Engineer: Which surface does the binder cover? The target is an HPt domain-containing protein from Dechloromonas: MSNENAAVVLDTALGLHSMNGNVRLYCRLLKVYRDESAISLPALHSALAEGDAESIEHLAHRLKGGSGTLGLPTVQQAAQALELAAKQGAAAGQLTALLLSLESIQQQGIEAIAEYLALADTSTPEGGSAS

The starting nanobody, numbered sequentially along its chain, is: QVQLQESGGGLVQAGGSLRLSCAASGRTSSIANVAWFRQTPGKEREFVAAISLSYGVTLYADSVKGRLTISRGNAKNTVSLQMNVLKPDDTAVYYCAAAGRRRPTTYGYWGQGTQVTVSS

Computed backbone of the complex, before any changes:
Amino acid sequence: MSNENAAVVLDTALGLHSMNGNVRLYCRLLKVYRDESAISLPALHSALAEGDAESIEHLAHRLKGGSGTLGLPTVQQAAQALELAAKQGAAAGQLTALLLSLESIQQQGIEAIAEYLALADTSTPEGGSAS
Amino acid sequence: QVQLQESGGGLVQAGGSLRLSCAASGRTSSIANVAWFRQTPGKEREFVAAISLSYGVTLYADSVKGRLTISRGNAKNTVSLQMNVLKPDDTAVYYCAAAGRRRPTTYGYWGQGTQVTVSS
Repeated sequence: MSNENAAVVLDTALGLHSMNGNVRLYCRLLKVYRDESAISLPALHSALAEGDAESIEHLAHRLKGGSGTLGLPTVQQAAQALELAAKQGAAAGQLTALLLSLESIQQQGIEAIAEYLALADTSTPEGGSAS
Repeated sequence: QVQLQESGGGLVQAGGSLRLSCAASGRTSSIANVAWFRQTPGKEREFVAAISLSYGVTLYADSVKGRLTISRGNAKNTVSLQMNVLKPDDTAVYYCAAAGRRRPTTYGYWGQGTQVTVSS
């Protein structure tokens, strides 16, 4: 996979900075973010199907905030685009395209989080196998 | 079916730098993560740094505190460990290890190690 100035999916240096370098806290928050995403993406689809732009805006806003704090800049940008479009009354077609883009980008974010969590699990002083 | 070979070790004065390289061969497409570990005689093997090969996420042990940088190397199927501001406490045999995609939390492939010696 080439990394020729491509946007960073998970910026762990930025996310850890927000946590004062606390890897265990960062991992815990990444797990929460992952679990919340599994709920919020279906909720975004339901809101789109119902024409509920207010719910789209609110859900996208929350995802934007979590992504920024934890170091997911490409997800943050995609969530911001959806939030702004919903706030501005964009047509259902535009909202659909932005949600599908956000979903694709979020899948990459969740995969990167899983990779980081696997690294952190194998590096713990207790041997990385604690239940 | 994966072989790992470290290089770049040697003797360096305290405050100096070294760059270690880990070259992978064989079924390298099965590798998910690469890590560096180190071991001094009489002590347990210590995690140093790791990188995922797909998204390039990295993790560092607290003991290296931003002095070491793990990255993909310029050569195909290589991973580098840049070691700066070296201290005598960094003296160890450094091992490259790899975890496969099926068990990304288990390092099943290991190199033979390269000696790093930091003199005061």

Analyst: Mainly a helical stretch of the target from Gln108 to Thr122, with acidic Glu111 and Glu115 followed by hydrophobic Tyr116 and Leu119. Target Val9, Leu10 and Val23 border it, and the binder's CDR2 makes most of the contact. Every structure and binding outcome here is a computed prediction, not a measurement.

Engineer: What happens with p.Ala50Leu, p.Tyr55Arg, p.Thr58Val and p.Leu59Trp in the binder's CDR2?

Analyst: Computed binding drops sharply, and no reliable pose emerges. In the parent, our best design so far, binder Ala50 and Leu59 both rest against target Leu119. Larger side chains may crowd it, though no swap can be blamed individually.

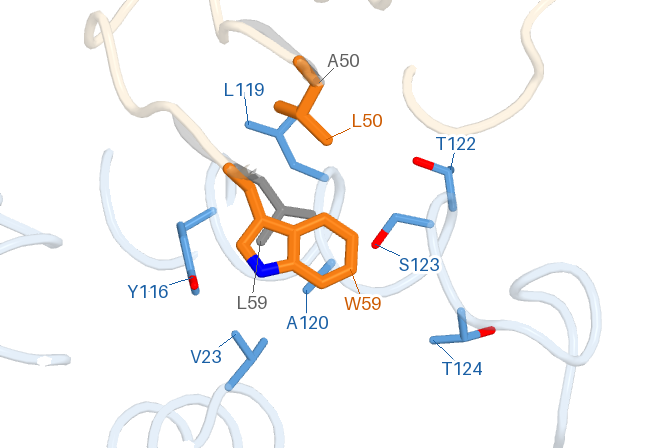
Swaps p.Leu59Trp and p.Ala50Leu are overlaid on the parent's pose near target Tyr116 and Leu119, with old side chains gray, new ones orange and target residues blue. Each close-up shows one of several predicted models, with close polar atoms joined by dashes; only those that persist from model to model count as bonds in the text.

Engineer: And p.Tyr107Trp, in CDR3?

Analyst: That is expected to be a much weaker binder. Binder Tyr107 lies against target Thr122, whereas the tryptophan variant has no dependable placement. Perhaps the larger ring lacks room.

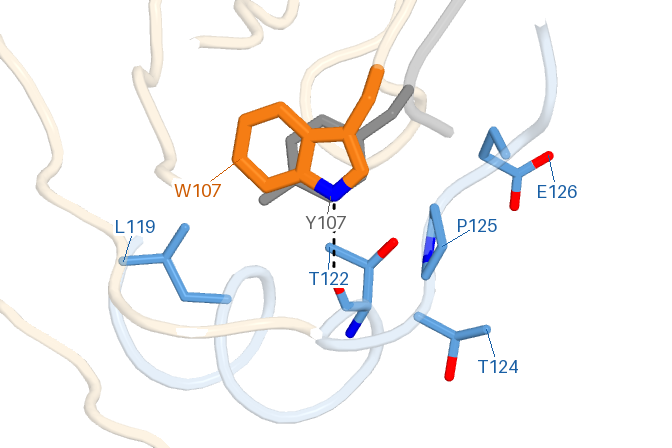
Swap p.Tyr107Trp is shown near target Leu119 and Thr122.

Engineer: How about p.Asn33Tyr, p.Ile51Val, p.Val57Arg and p.Thr106Asn?

Analyst: They are predicted to weaken binding greatly, leaving the pose uncertain. In the parent, Asn33 of CDR1 touches target Leu119, and binder Val57 nestles against target Leu10, Glu115 and Tyr116. Extra bulk or charge could disturb these largely nonpolar contacts. The other swapped positions make little or no contact.

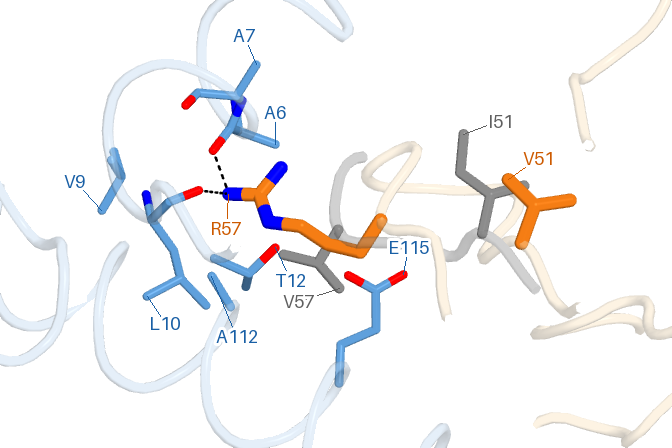
Swaps p.Val57Arg and p.Ile51Val appear with target Leu10, Thr12 and Glu115.

Engineer: What about p.Ala50Gln, p.Ser54Asp, p.Tyr55Phe and p.Val57Asn?

Analyst: This variant is far less likely to bind, by the model, and has no trustworthy pose. Binder Ser54 hydrogen-bonds to target Glu115, which might repel an aspartate. Phenylalanine lacks the hydroxyl of binder Tyr55, and the other swaps put polar groups into hydrophobic contacts. Any of these could contribute.

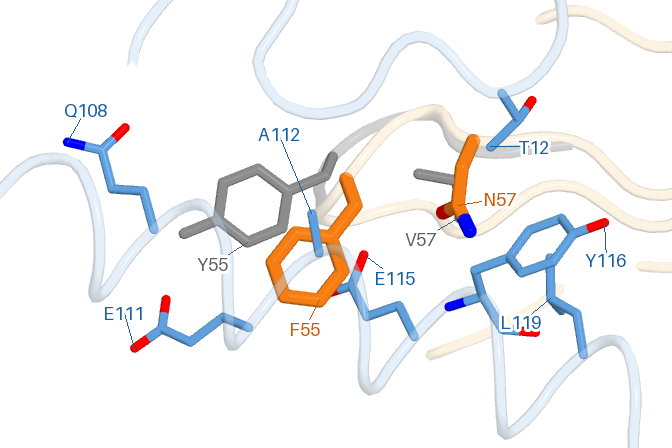
Swaps p.Tyr55Phe and p.Val57Asn are overlaid on the parent's pose beside target Glu111, Glu115 and Tyr116.

Engineer: What does p.Tyr55Arg do alone?

Analyst: Computed binding stays about level, so the parent is kept. Binder Tyr55 spans target Val9, Gln108, Glu111, Ala112 and Glu115, hydrogen-bonding to Glu111 and, through backbone, to Glu115. Arginine loses Val9 and Gln108 but forms salt bridges with both glutamates, apparently an even trade. This swap alone therefore doesn't explain the first variant's decline.

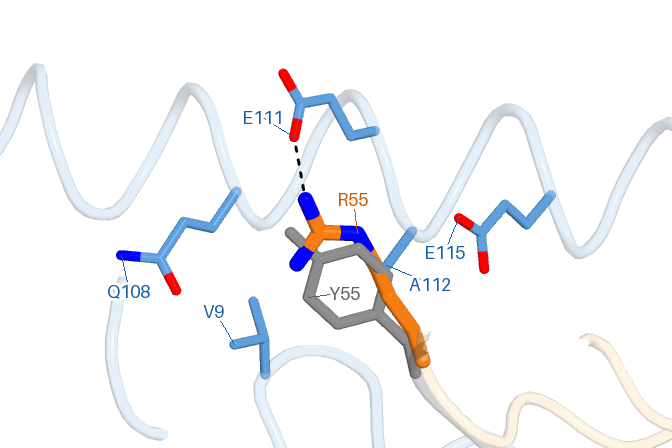
Swap p.Tyr55Arg is drawn with target Glu111, Ala112 and Glu115.

Engineer: And p.Tyr55Lys with p.Val57Leu, p.Thr58Gln and p.Thr105Tyr?

Analyst: A much weaker binder is expected, with no convincing pose. Lysine could in principle pair with the glutamates too. But the swaps also enlarge binder Val57, against target Leu10 and Tyr116, and binder Thr105, against target Ala118, so the cause stays open.

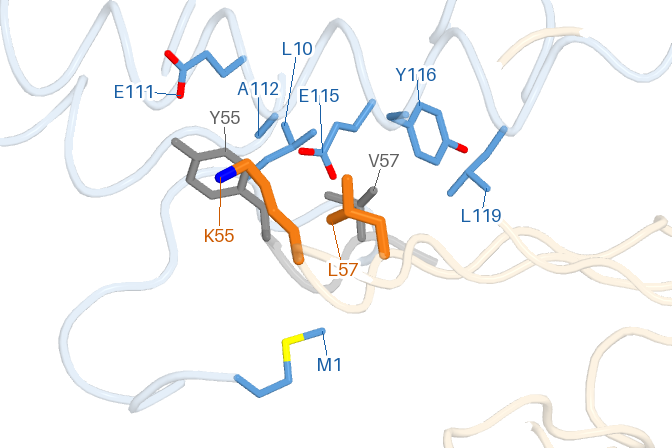
Swaps p.Tyr55Lys and p.Val57Leu are shown near target Leu10, Glu111 and Glu115.

Engineer: What about p.Tyr107Pro?

Analyst: It is predicted to strengthen binding greatly, and becomes the parent. Proline keeps tyrosine's contact with target Thr122. Nearby, binder Pro104 gains packing against target Ala118 and a backbone hydrogen bond to Thr122, while binder Thr105 reaches target Asp121. Binder Leu59 lets go of target Val23. A compact, rigid residue may let CDR3 settle closer, which would also fit tryptophan's poor showing.

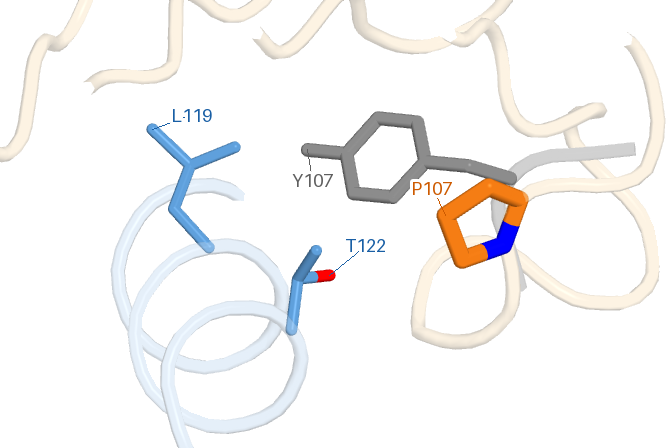
Swap p.Tyr107Pro appears beside target Leu119 and Thr122.

Engineer: On that parent, how do p.Leu53Thr, p.Ser54Arg, p.Gly56Tyr and p.Arg102Ser fare?

Analyst: Computed binding goes up, and all four carry forward. Binder position 54 exchanges serine's hydrogen bond to target Glu115 for arginine's salt bridge with Glu111. Position 56 only grazes Glu115 either way, and positions 53 and 102 make no stable contact. The charge pairing is a plausible explanation, but no variant isolates it.

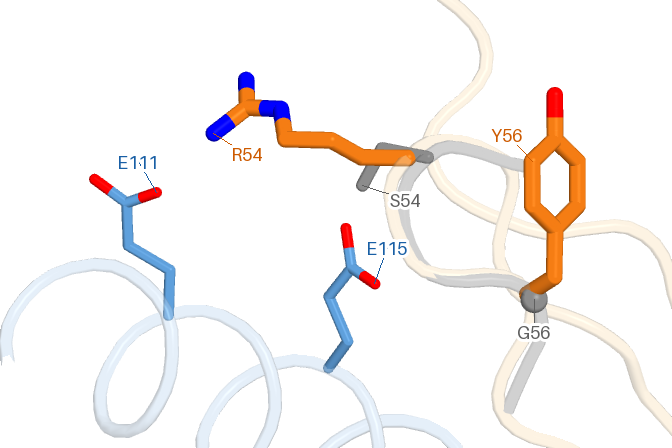
Swaps p.Ser54Arg and p.Gly56Tyr are drawn with target Glu111 and Glu115.

Engineer: And p.Ser29Asp, in CDR1?

Analyst: The variant is about as likely to bind, by the model, and the parent stays. Neither side chain steadily touches the target, so the added charge presumably has little to act on.

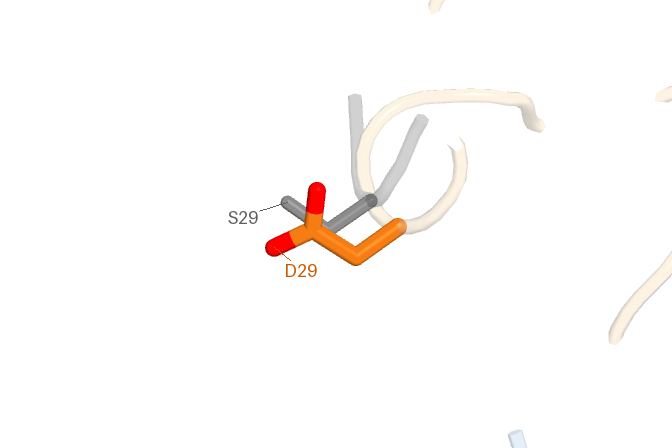
Swap p.Ser29Asp is shown with no target residue close enough to draw.

Engineer: What follows from p.Arg54Ser, p.Tyr55Asn, p.Val57Leu and p.Pro104Gly?

Analyst: Computed binding falls steeply. Binder position 54 loses its salt bridge with target Glu111. Asn55 holds only Glu115 out of tyrosine's broad footprint, Leu57 misses target Leu10 and Leu119, and Gly104 gives up Ala118 and Thr122. Binder Phe47 also leaves Thr122, though Leu59 regains target Val23. The decline probably reflects this widespread thinning of the interface.

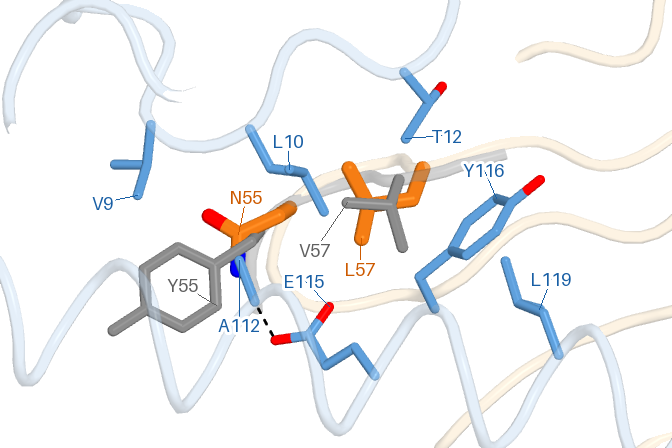
Swaps p.Val57Leu and p.Tyr55Asn appear near target Leu10, Glu115 and Tyr116.

Engineer: How about p.Ser52Phe, in CDR2?

Analyst: It is predicted to weaken binding substantially. Binder Ser52 hydrogen-bonds to target Glu115; phenylalanine lies against Glu115 and Leu119 but cannot make that bond. The pose shifts, bringing new contacts with target Thr12, Ala112 and Leu119, while binder Asn33 loses Leu119 and Phe47 loses Thr122 and Ser123. The site seems to suit a small hydrogen-bond donor.

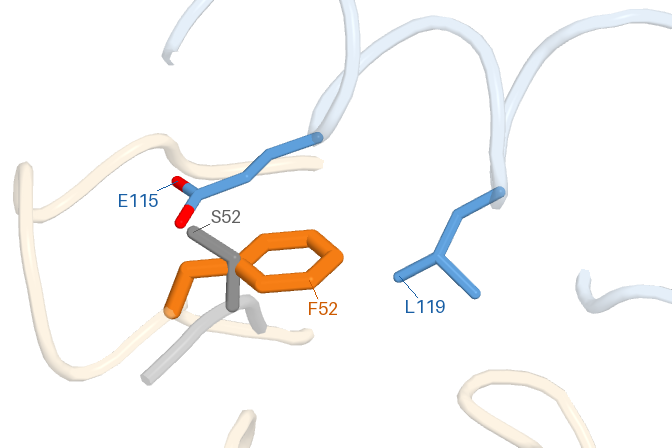
Swap p.Ser52Phe is drawn beside target Glu115 and Leu119.

Engineer: And p.Asn33Tyr, p.Ser52Ala, p.Tyr55Phe and p.Leu59Asp?

Analyst: By the model, binding becomes far less likely, and the pose is unresolved. The binder loses hydroxyls facing the target's glutamates and gains bulk beside Leu119. It also puts a charge where its Leu59 meets target Tyr116, Leu119 and Ala120. Each could be costly.

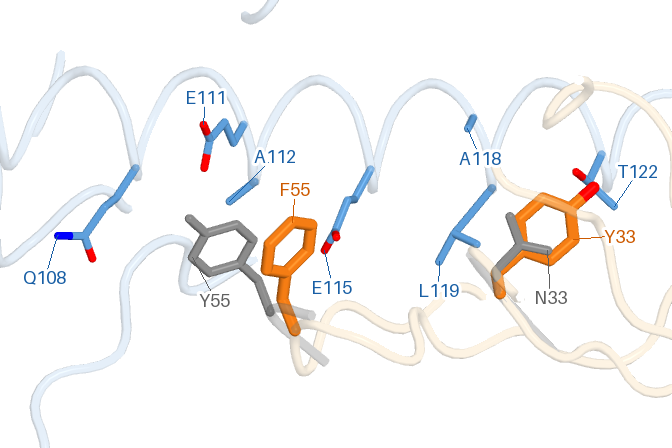
Swaps p.Tyr55Phe and p.Asn33Tyr are overlaid on the parent's pose near target Glu111, Glu115 and Leu119.

Engineer: What about p.Ala50Val, p.Arg54Asn, p.Tyr55Asn and p.Thr58Tyr?

Analyst: This is expected to be a far weaker binder, without a credible pose. Asparagines can reproduce neither binder Arg54's salt bridge with target Glu111 nor Tyr55's broad packing. Positions 50 and 58 also grow near target Leu119, so the effects can't be separated.

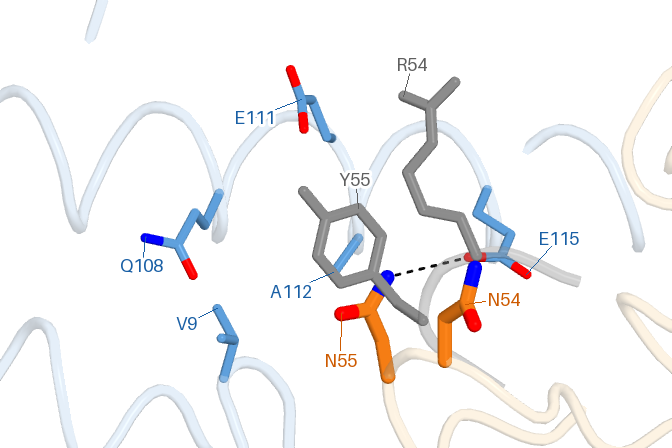
Swaps p.Tyr55Asn and p.Arg54Asn are shown with target Gln108, Glu111 and Glu115.

Engineer: And p.Gly100Asp, in CDR3?

Analyst: Predicted binding is essentially unchanged, and the swap isn't retained. This binder position has no lasting target contact before or after, which probably explains the tolerance.

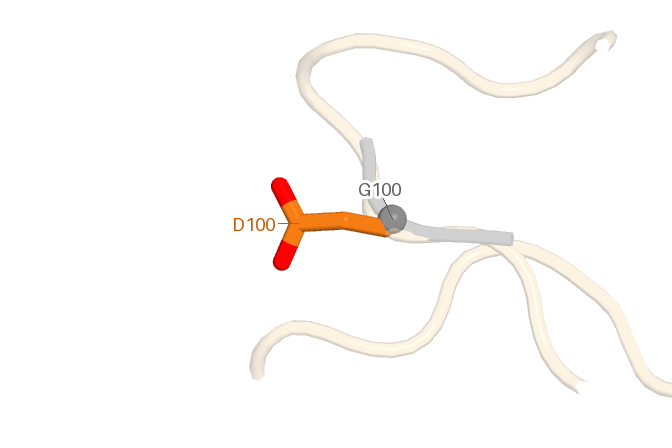
Swap p.Gly100Asp appears with no target residue near enough to show.

Engineer: How do p.Val34Ile, p.Ser52Asn, p.Tyr55Ser and p.Val57Ile fare?

Analyst: Computed binding goes down a long way, with no reliable placement. Binder Val34 makes no steady contact, but Ser52, Tyr55 and Val57 all surround target Glu115. Shrinking the tyrosine while enlarging the others may spoil that fit.

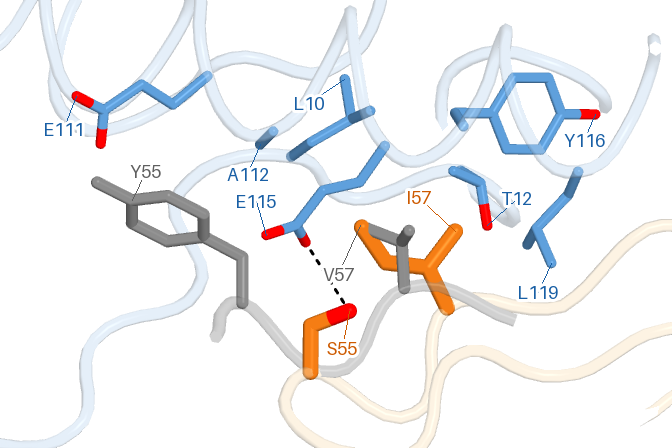
Swaps p.Val57Ile and p.Tyr55Ser are drawn near target Leu10, Ala112 and Glu115.

Engineer: And p.Tyr55Ser, p.Tyr56His, p.Leu59His and p.Thr105Leu?

Analyst: Together they are predicted to weaken binding severely, and the pose is in doubt. Binder Tyr56 is peripheral, but serine cannot cover Tyr55's footprint, and histidine brings polarity against target Leu119. Leucine replaces binder Thr105, which touches target Ala118 and Asp121 and forms a backbone hydrogen bond with Thr122. The damage may be shared.

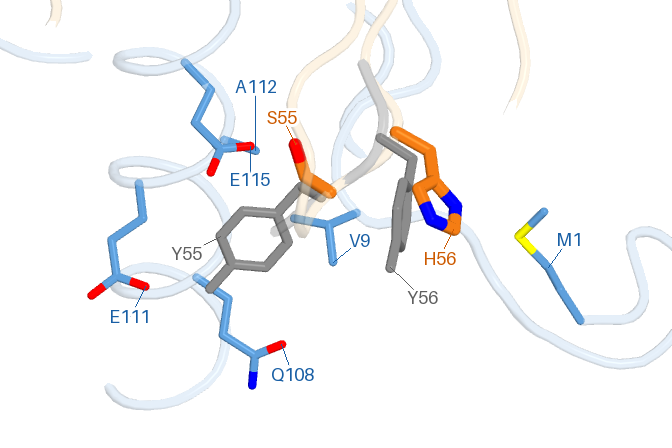
Swaps p.Tyr55Ser and p.Tyr56His are overlaid on the parent's pose beside target Val9, Glu111 and Glu115.

Engineer: Which design comes out best?

Analyst: The one carrying p.Leu53Thr, p.Ser54Arg, p.Gly56Tyr, p.Arg102Ser and p.Tyr107Pro. It is expected to be a much stronger binder than the start, and its interface is modelled with confidence: QVQLQESGGGLVQAGGSLRLSCAASGRTSSIANVAWFRQTPGKEREFVAAISTRYYVTLYADSVKGRLTISRGNAKNTVSLQMNVLKPDDTAVYYCAAAGRSRPTTPGYWGQGTQVTVSS

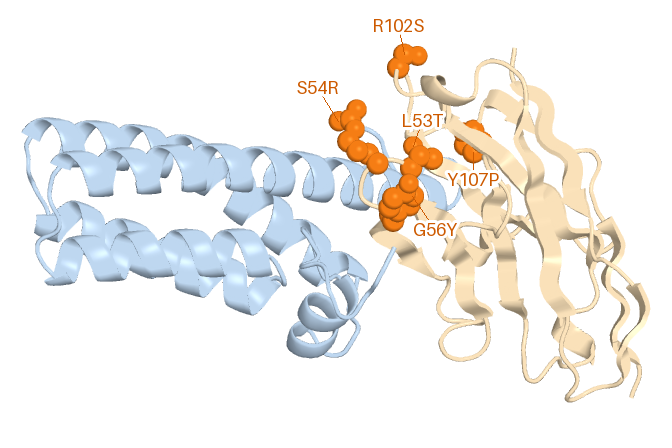
The whole final complex is shown with the target pale blue, the binder pale orange and side chains that differ from the start as orange spheres.

Engineer: So what does this target want from a binder?

Analyst: At target Glu111 and Glu115, the predictions favor hydrogen-bond donors and positive charge: small Ser52, Arg54, and a long side chain at 55, where tyrosine and arginine fare similarly. Around target Tyr116 and Leu119, they favor keeping the binder's modestly sized Asn33 and nonpolar Ala50, Val57 and Leu59. At target Ala118 to Ser123, they favor compact Pro107 alongside Pro104 and Thr105, supported by framework Phe37 and Phe47. Framework Lys65 also hydrogen-bonds to the backbone of target Gly21.

The clearest things to avoid are phenylalanine at binder position 52 and large aromatics at 107. Short side chains at 55, and added bulk or polarity around target Leu119, also look unfavorable, though that evidence comes from combined swaps.